The target is a gelsolin-like domain-containing protein from Candidatus Lokiarchaeota archaeon.

Target sequence: MSMLEKQFLLFKIEEENEDFVEIEVEDGPIHMLLDKFFIFIIVDPEEKKIWIWHGENASIRKKFIAAQKAPEIRDNYGVDFKITAIDEGSEPSEFKKLVGL

Starting antibody Fv, with VH and VL each numbered sequentially: VH: QVQLVESGGGVVRPGRSLRLSCAASGFSLLIRDMNWVRQAPGKGLEWVAYIDGIRGDKYYRDSVKGRFTISRDDSKNTLYLQMNSLRTEDTAVYYCARALLIITISGGRIDILSVWGLGTTVTVSS VL: DIVMTQSPLSLSVTPGEPASISCRSSQSIQDSYGNNYLDWYLQKPGHSPQLLIYLASNRASGVPDRFSGSGSGTEYTLKISRVEAEDVGVYYCMQTLEWPWTFGQGTKLEIK

Predicted structure:
């Protein structure tokens, strides 16, 4: 039987308190969980990467909060993780592959 | 589908051992915090054991320390609870549970039990 | 150990009417940043528990907005604005501030 299917974490910034809450990722393409009004953080431990995905309608305040908090999320996994911020519609190909775009 | 399925329960006499398994599908146990929670017949929920996903640090309720061991095999995507020196008060349905992580704006790190297994029954009787 | 005390232990509600369940901790479960380490779970008959509310007031994904949580420090409340048939089961509060994590004794909700 297959033992491993996905080895990344997906966080969404919450509306009211702006906490980053991990989202359950089920089978299927991750891009369907991304929402243009929100900011998501994707932790890829295998590649040691953290992506900050900005929905195109996400507020400047939420972008600022995400930038301030991404290093704290990184510290849970390791200081050698690379943090990259990307905008909806301008995603690099390696991110598109990760989320099934 | 994200799913947890426990197995290995049964009927045993006091002093014997059982190993419970919790097979995860739809996600990897790697880097996930995992828990065992039990429920005695007609009673409420009781937390039993925890394993940290990153460092593998383990915590137990006092009544099972030294008798129970939580562990995992990442290659089999399976969580285990080794239960030695079983007592009648260990009789319960045992659930495994995956925690999700919340990182608060103030910097707090909080685990919540978001995914629960189906449970497996352990009966310890003479 | 932090003792979690629920009241009432049993509740019978007419469909469409509100319900309220309280949970008291033997010591504060609020941290220095104001986070309240209190979660609510529902166990429907014959099923495993499911998360309803985390950090006292946040609804888990897929939980209807008729469920709400509030409280701080040592006193917490779960409210259902209009009870429906699928809401029957046993409700548990749980603290996760310190080891061992502890549950309340449960509140059984039934429909009249």
């Amino acid at each position: 039987m297959s033992m491993l299917e996905k080895q990344f974490l997906l966080f969404k910034i919450e509306e009211e308190n702006e906490d980053f809450v991990e989202i359950e990722v089920e089978d299927g393409p991750i891009h369907m969980l991304l929402d243009k009004f929100f900011i998501f953080i994707i932790v890829d431990p295998e590649e040691k990467k953290i992506w900050i995905w900005h929905g195109e309608n996400a507020s400047i305040r939420k972008k600022f909060i995400a930038a301030q908090k991404a290093p704290e999320i990184r510290d849970n996994y390791g200081v050698d993780f690379k943090i990259t911020a990307i905008d909806e519609g301008s995603e690099p190909s390696e991110f598109k592959k990760l989320v099934g775009l | 589908q994200v799913q947890l399925v426990e197995s290995g329960g049964g009927v045993v006499r006091p002093g014997r051992s059982l190993r419970l398994s919790c097979a995860a599908s739809g996600f990897s146990l790697l880097i996930r915090d995992m828990n065992w929670v039990r429920q005695a017949p007609g009673k409420g929920l009781e937390w039993v054991a925890y394993i940290d996903g990153i460092r593998g640090d383990k915590y137990y309720r006092d009544s099972v320390k030294g008798r129970f061991t939580i562990s995992r095999d990442d290659s089999k995507n399976t969580l285990y609870l080794q239960m030695n020196s079983l007592r009648t008060e260990d009789t319960a349905v045992y659930y495994c549970a995956r925690a999700l992580l919340i990182i608060t704006i103030s910097g707090g790190r909080i685990d919540i039990l978001s995914v629960w297994g189906l449970g497996t029954t352990v009966t310890v009787s003479s | 150990d932090i003792v979690m005390t629920q009241s009432p232990l049993s509740l019978s509600v007419t469909p469409g009417e509100p319900a309220s369940i309280s949970c008291r901790s033997s010591q504060s479960i609020q941290d220095s940043y104001g986070n309240n380490y209190l979660d609510w779970y529902l166990q429907k008959p014959g099923h495993s528990p499911q998360l309803l509310i985390y950090l006292a007031s946040n609804r888990a994904s897929g939980v209807p907005d008729r469920f709400s949580g509030s409280g701080s420090g040592t006193e917490y409340t779960l409210k259902i604005s209009r009870v429906e048939a699928e809401d029957v089961g046993v409700y548990y509060c749980m603290q996760t501030l310190e080891w061992p994590w502890t549950f309340g004794q449960g509140t059984k909700l039934e429909i009249k």

Every structure here, and every gain, loss or tie in binding, is computed rather than measured.

## Variant 1: VH L101F

VH L101 sits in CDR-H3, and its contacts are unknown because the starting design cannot be placed reliably on the target. True or false: the L101F variant is predicted to outperform the start.

True, and it becomes the running best. F101 rests against target L9 and F11, while its backbone hydrogen-bonds to target E22. The aromatic ring probably covers this hydrophobic patch better than leucine can.

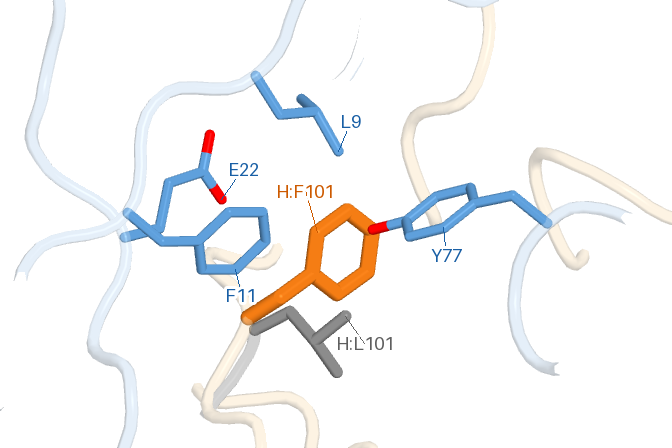
VH L101F, with the old side chain gray, the new one orange, and target L9, F11, E22 and Y77 blue. Throughout, dashed lines are the polar contacts of just the one model drawn; the description keeps to bonds found in a majority of the models.

## Variant 2: VH I103A

In CDR-H3, VH I103 contacts target F11 and I73 and pairs its backbone with that of target F20. Would I103A strengthen the modelled grip?

No, it weakens it greatly, and the running best stands. No dependable pose emerges. Alanine can make the same backbone bond, so the likely cost is lost hydrophobic bulk against target F11 and I73.

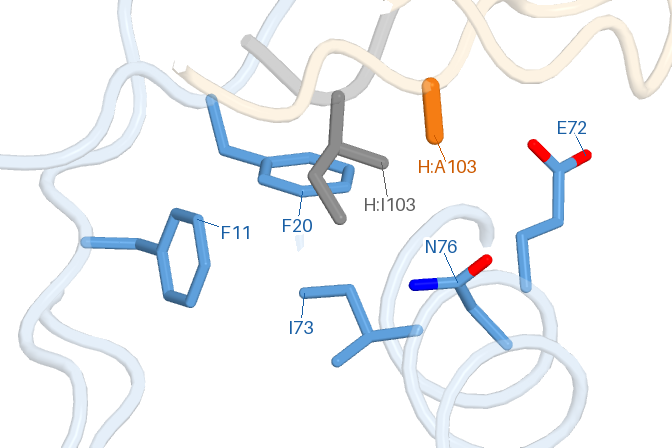
VH I103A with target F11, F20, E72, I73 and N76.

## Variant 3: VH I31P

VH I31, in CDR-H1, lies against target L9 and P45. Does I31P impair predicted binding?

Yes, binding is expected to suffer, so isoleucine stays. The pose becomes uncertain. Proline has less reach and restricts the backbone, and either change could disturb this nonpolar contact.

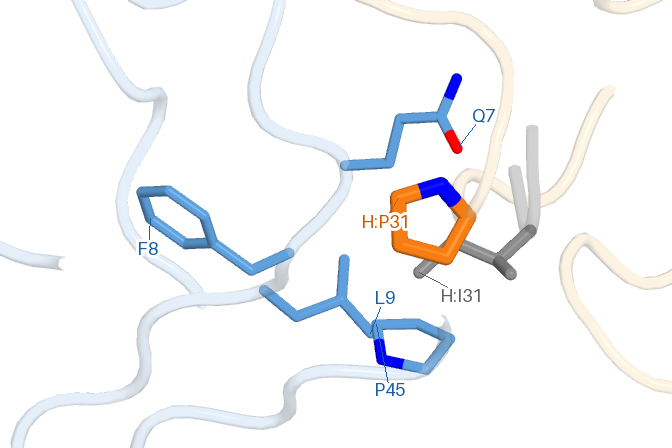
VH I31P with target Q7, F8, L9 and P45.

## Variant 4: VH G26L, R32I and L100H

In CDR-H1, VH G26 has no lasting target contact, while VH R32 forms a salt bridge with target E22. VH L100, in CDR-H3, also touches that glutamate. True or false: combining G26L, R32I and L100H is predicted to beat the running best.

False, it falls far behind and is dropped. The binder has no reliable placement. Losing the salt bridge is a plausible cause, but the three mutations' effects cannot be separated.

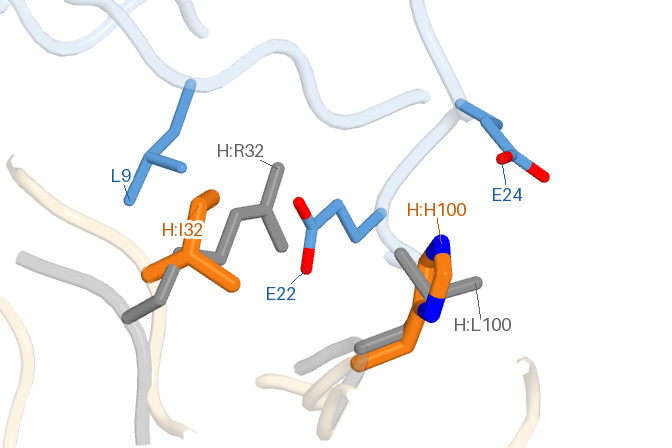
VH L100H and R32I with target L9, E22 and E24.

## Variant 5: VH I105F

VH I105, in CDR-H3, leans on target K69 and hydrogen-bonds through its backbone to target D19 and K69. Would I105F tighten the predicted grip?

No, it stays roughly where it was, and the running best is unchanged. F105 keeps these contacts, although VH T104 loses touch with target D19. The backbone may matter more here than side-chain shape.

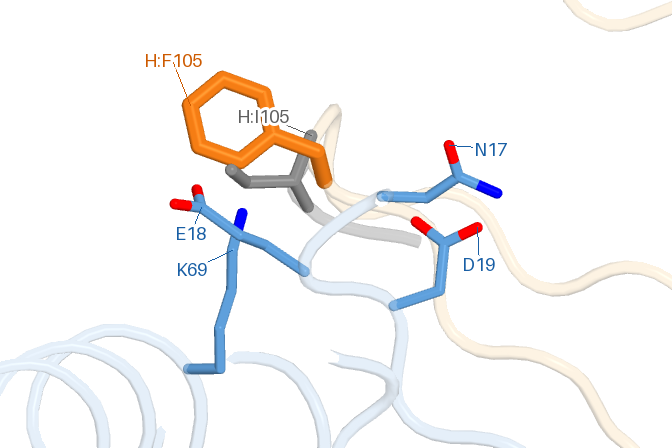
VH I105F with target N17, E18, D19 and K69.

## Variant 6: VL N35K

VL N35, in CDR-L1, makes no consistent contact with the target. Does N35K impair modelled binding?

No, it improves the prediction and is carried forward. K35 forms a salt bridge with target D19. Lysine's length and positive charge probably let it engage an acidic loop that asparagine does not hold.

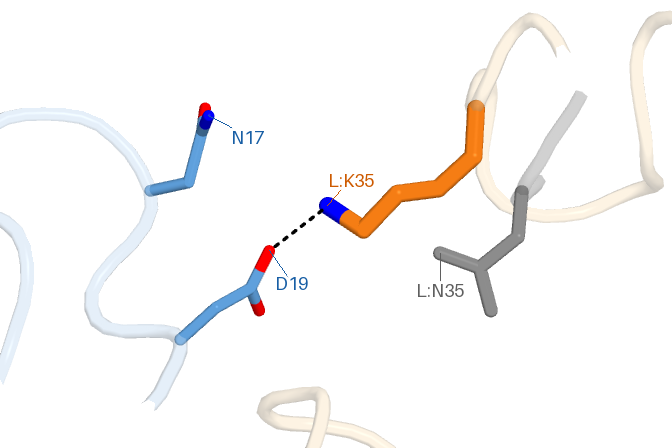
VL N35K with target N17 and D19.

## Variant 7: VH I54L, VH R109K and VL N58S

VH I54 (CDR-H2) contacts target Y77, VH R109 (CDR-H3) lies against target N76, and VL N58 (CDR-L2) grazes target E14. True or false: I54L, R109K and N58S together are expected to outperform the running best.

False, the two roughly tie, and none of the mutations is kept. VH L54 touches both target N76 and Y77, VH K109 only brushes N76, and VL S58 has no regular partner. Small gains and losses may cancel, or each may matter little.

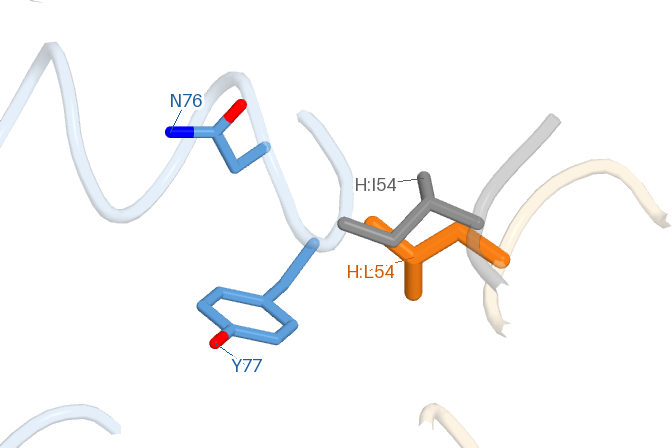
VH I54L, one of the three mutations, with target N76 and Y77.

## Variant 8: VH I54L

The running best still has VH I54 against target Y77. Would I54L alone strengthen the computed grip?

No, it stays about level, and isoleucine remains. Leucine also rests on target Y77, suggesting that this contact tolerates either branching pattern.

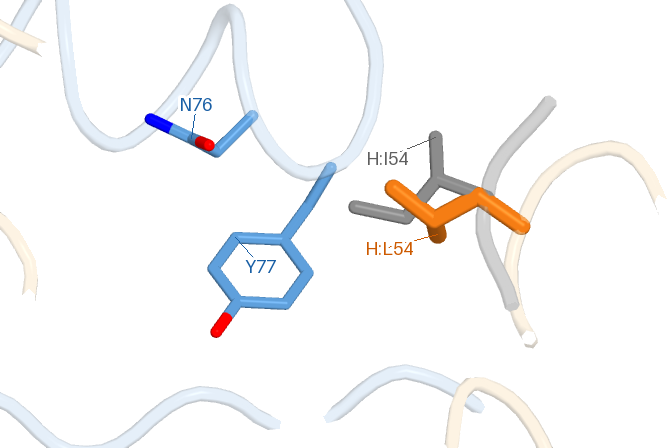
VH I54L with target N76 and Y77.

## Variant 9: VH G107T

VH G107, in CDR-H3, skims target E72 and N76 on a helix. Does G107T impair predicted binding?

Yes, and the mutation is discarded. T107 holds no stable contact, and VH I105 loses its backbone hydrogen bonds to target D19 and K69. The loop may need a conformation that is easy for glycine but awkward for a branched residue.

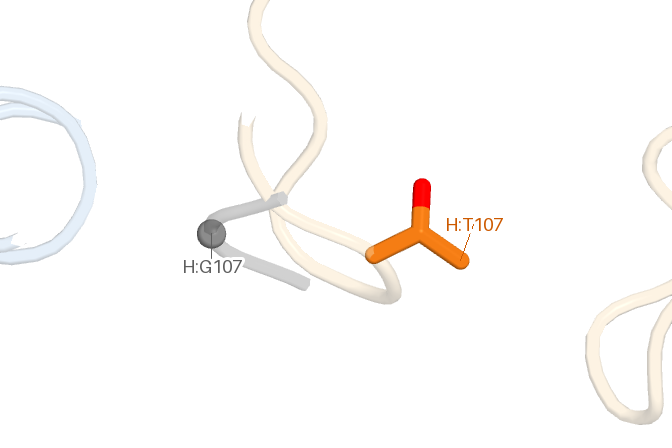
VH G107T, with the old binder overlaid on the new pose and no target residue near enough to draw.

## Variant 10: VH I54Q

I54Q puts a polar amide where VH I54 meets the ring of target Y77. True or false: this variant is predicted to bind better than the running best.

False, they are about even, so the running best stands. Q54 still contacts target Y77 and adds a hydrogen bond to the backbone of target N76. That bond may only repay the cost of taking the amide out of water.

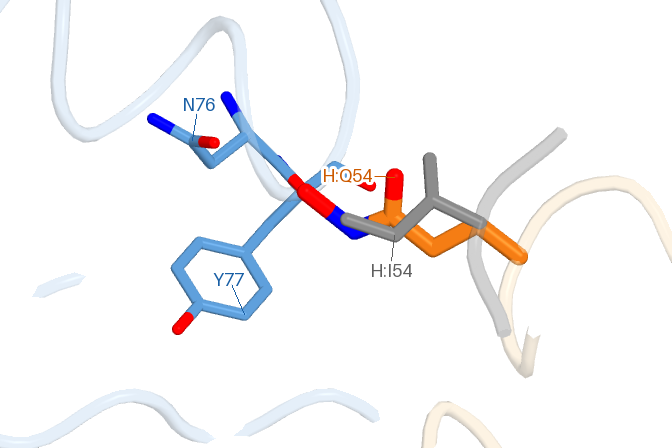
VH I54Q with target N76 and Y77.

## Variant 11: VH G108K

VH G108, in CDR-H3, has no persistent partner on the target. Would G108K strengthen the modelled grip?

Yes, and it joins the running best. K108 has no persistent partner either, so direct contacts do not explain the gain. Longer-range attraction to this acidic target is one possibility.

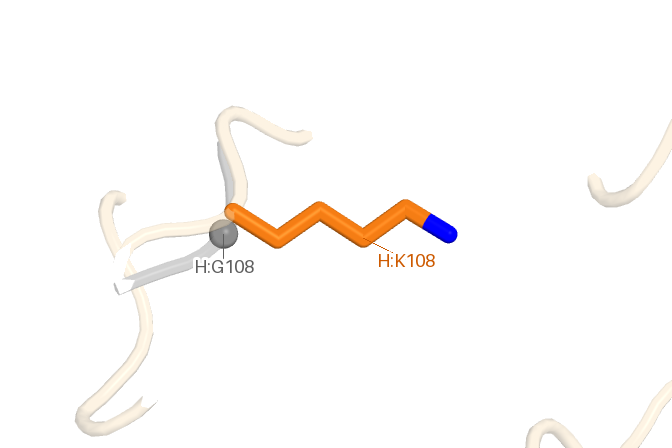
VH G108K, with no target residue close enough to show.

## Variant 12: VH R109G

R109G removes the side chain of VH R109, the CDR-H3 residue resting on target N76. Does it impair computed binding?

Yes, the prediction worsens, and arginine is retained. G109 only grazes target N76. VH S28 loses its backbone bond to target K6, VH F101 leaves target L9, and VH I102 leaves target D19. New contacts, from VH I31 to target Q7 and F8 and from VH F101 to target N76, apparently fail to compensate. Arginine may help seat the whole loop.

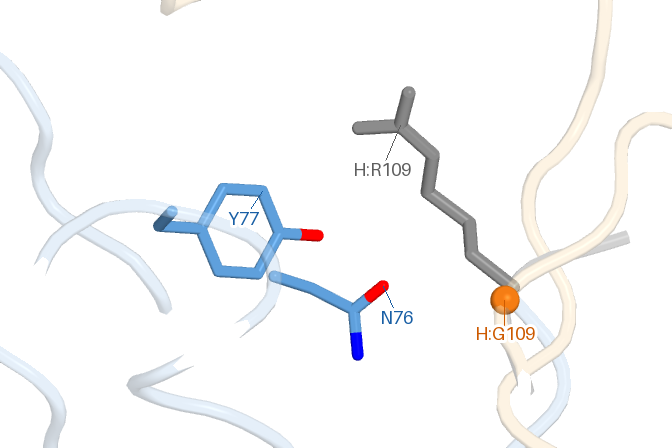
VH R109G with target N76 and Y77.

## Variant 13: VH S28A, F101N and I105F

VH S28, in CDR-H1, touches target Q7 and shares a backbone hydrogen bond with target K6. VH F101 covers target L9 and F11 and bonds to E22, while VH I105 contacts target K69 and bonds to D19. True or false: S28A, F101N and I105F together are predicted to outperform the running best.

True, and all three are carried forward. A28 keeps only the contact with target Q7. N101 retains target F11 and the backbone bonds to E22, gives up L9, and gains a hydrogen bond to target Y77. F105 keeps its bond to target D19 and now lies against E18.

Elsewhere, VH I31 gains target Q7 and F8 and VH I54 gains target P45, while VH T104 loses target D19 and VH G107 loses a backbone bond to target E72. The bond to Y77 may contribute, but this variant cannot assign credit to any one mutation.

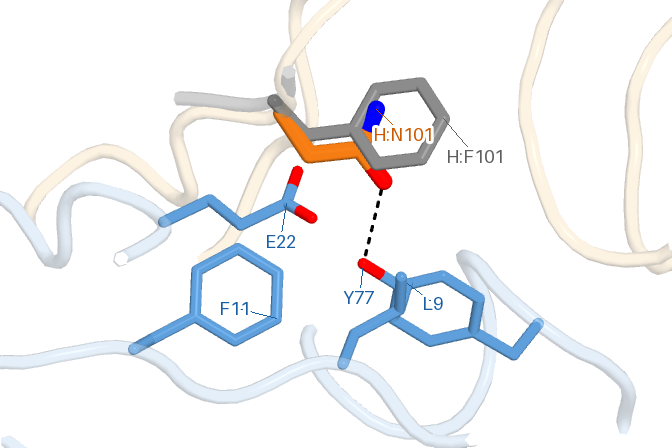
VH F101N with target L9, F11, E22 and Y77.

## Variant 14: VH G107R

The backbone of VH G107 now hydrogen-bonds to target N76. Would G107R strengthen the predicted grip?

No, it weakens it sharply, so glycine stays. R107 gains a salt bridge with target E72, but the N76 bond disappears, VH I31 loses target Q7, and VH I54 loses target P45 and F81. As with threonine, a side chain here seems to disrupt contacts beyond its own position.

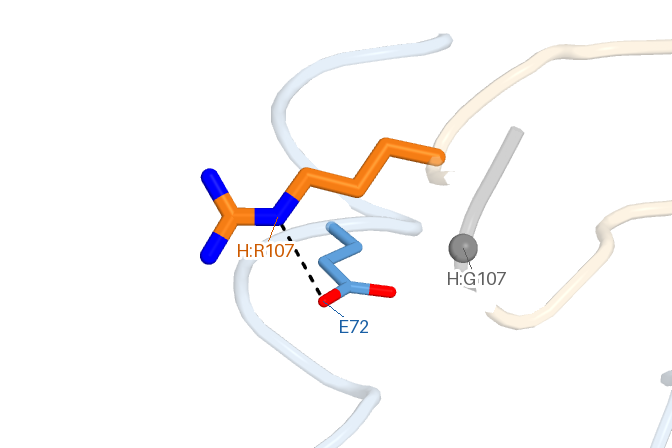
VH G107R with target E72, the old binder overlaid on the new pose.

## Variant 15: VH F105E

VH F105 lies against target E18, with its backbone bonded to target D19. Does F105E impair modelled binding?

No, binding is predicted to improve, and this becomes the running best. E105 keeps both contacts but brings a negative charge near those two acidic residues, and VH A28 loses target Q7. The contacts do not explain the improvement.

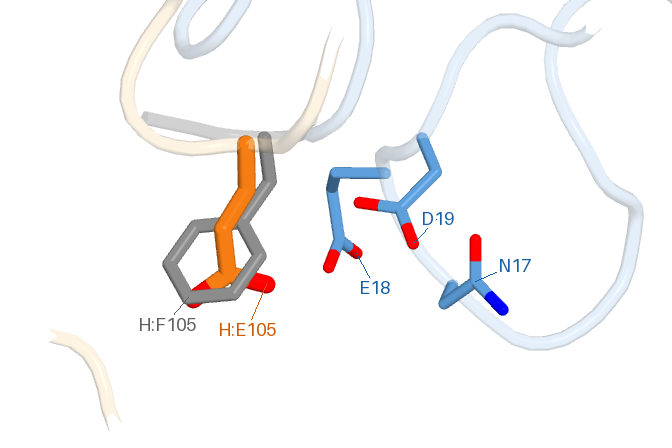
VH F105E with target N17, E18 and D19.

## Variant 16: VH N101L

VH N101 touches target F11, hydrogen-bonds to target Y77 and makes backbone bonds to target E22. True or false: N101L, which restores the starting residue, is expected to outperform the running best.

False, it underperforms by a wide margin, and asparagine stays. L101 keeps the target F11 and E22 contacts but cannot bond to Y77. VH I31 trades target Q7 and F8 for Y77, VH I54 loses target L9, and VH A28 picks up target K6 and Q7. Leucine probably fares poorly because it offers neither asparagine's hydrogen bond nor phenylalanine's broad ring.

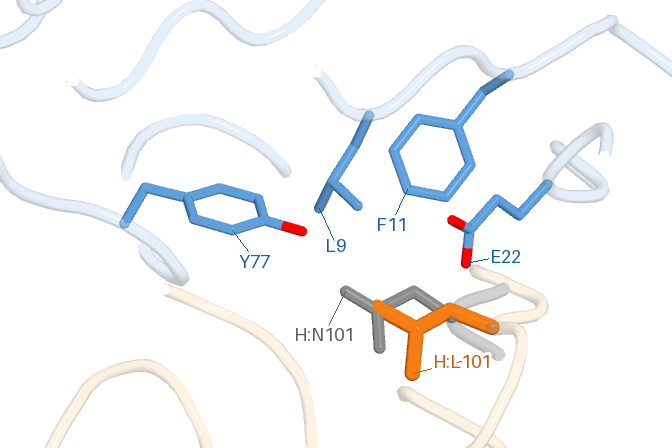
VH N101L with target L9, F11, E22 and Y77.

## The overall best and what the target favors

Variant 15 is the overall best, with a confidently modelled interface and far better predicted binding than the start. It carries VH S28A, L101N, I105E and G108K, plus VL N35K.

Final sequence: VH: QVQLVESGGGVVRPGRSLRLSCAASGFALLIRDMNWVRQAPGKGLEWVAYIDGIRGDKYYRDSVKGRFTISRDDSKNTLYLQMNSLRTEDTAVYYCARALNIITESGKRIDILSVWGLGTTVTVSS VL: DIVMTQSPLSLSVTPGEPASISCRSSQSIQDSYGKNYLDWYLQKPGHSPQLLIYLASNRASGVPDRFSGSGSGTEYTLKISRVEAEDVGVYYCMQTLEWPWTFGQGTKLEIK

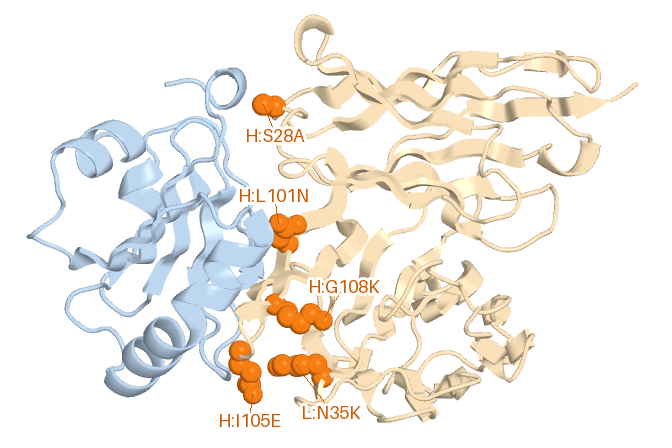
The final complex, with the target pale blue, the binder pale orange, and side chains that differ from the start as orange spheres.

The predictions favor a CDR-H3 that pairs its backbone with the target strand at F20 and E22. Along it, they favor hydrophobic bulk at VH 103, against target F11 and I73, and asparagine at VH 101, bonded to target Y77. Phenylalanine also beats leucine at VH 101. Further on, they prefer glycine at VH 107, lysine over glycine at VH 108, and a long side chain at VH 109, beside target N76.

Around that loop, VH I31 supplies nonpolar contact with target L9 and P45, and positive side chains meet the target's acids: VL K35 with D19, VH R32 with E22 and VH R98 with E24. Only the first of these salt bridges is tested alone. VH 54 accepts isoleucine, leucine or glutamine. VH 105 keeps its backbone bond to target D19 with each residue tried, and glutamate is preferred for unclear reasons.

The predictions argue against proline at VH 31, leucine at VH 101, trimming VH 103 to alanine or VH 109 to glycine, and adding a side chain at VH 107, even one that gains a salt bridge.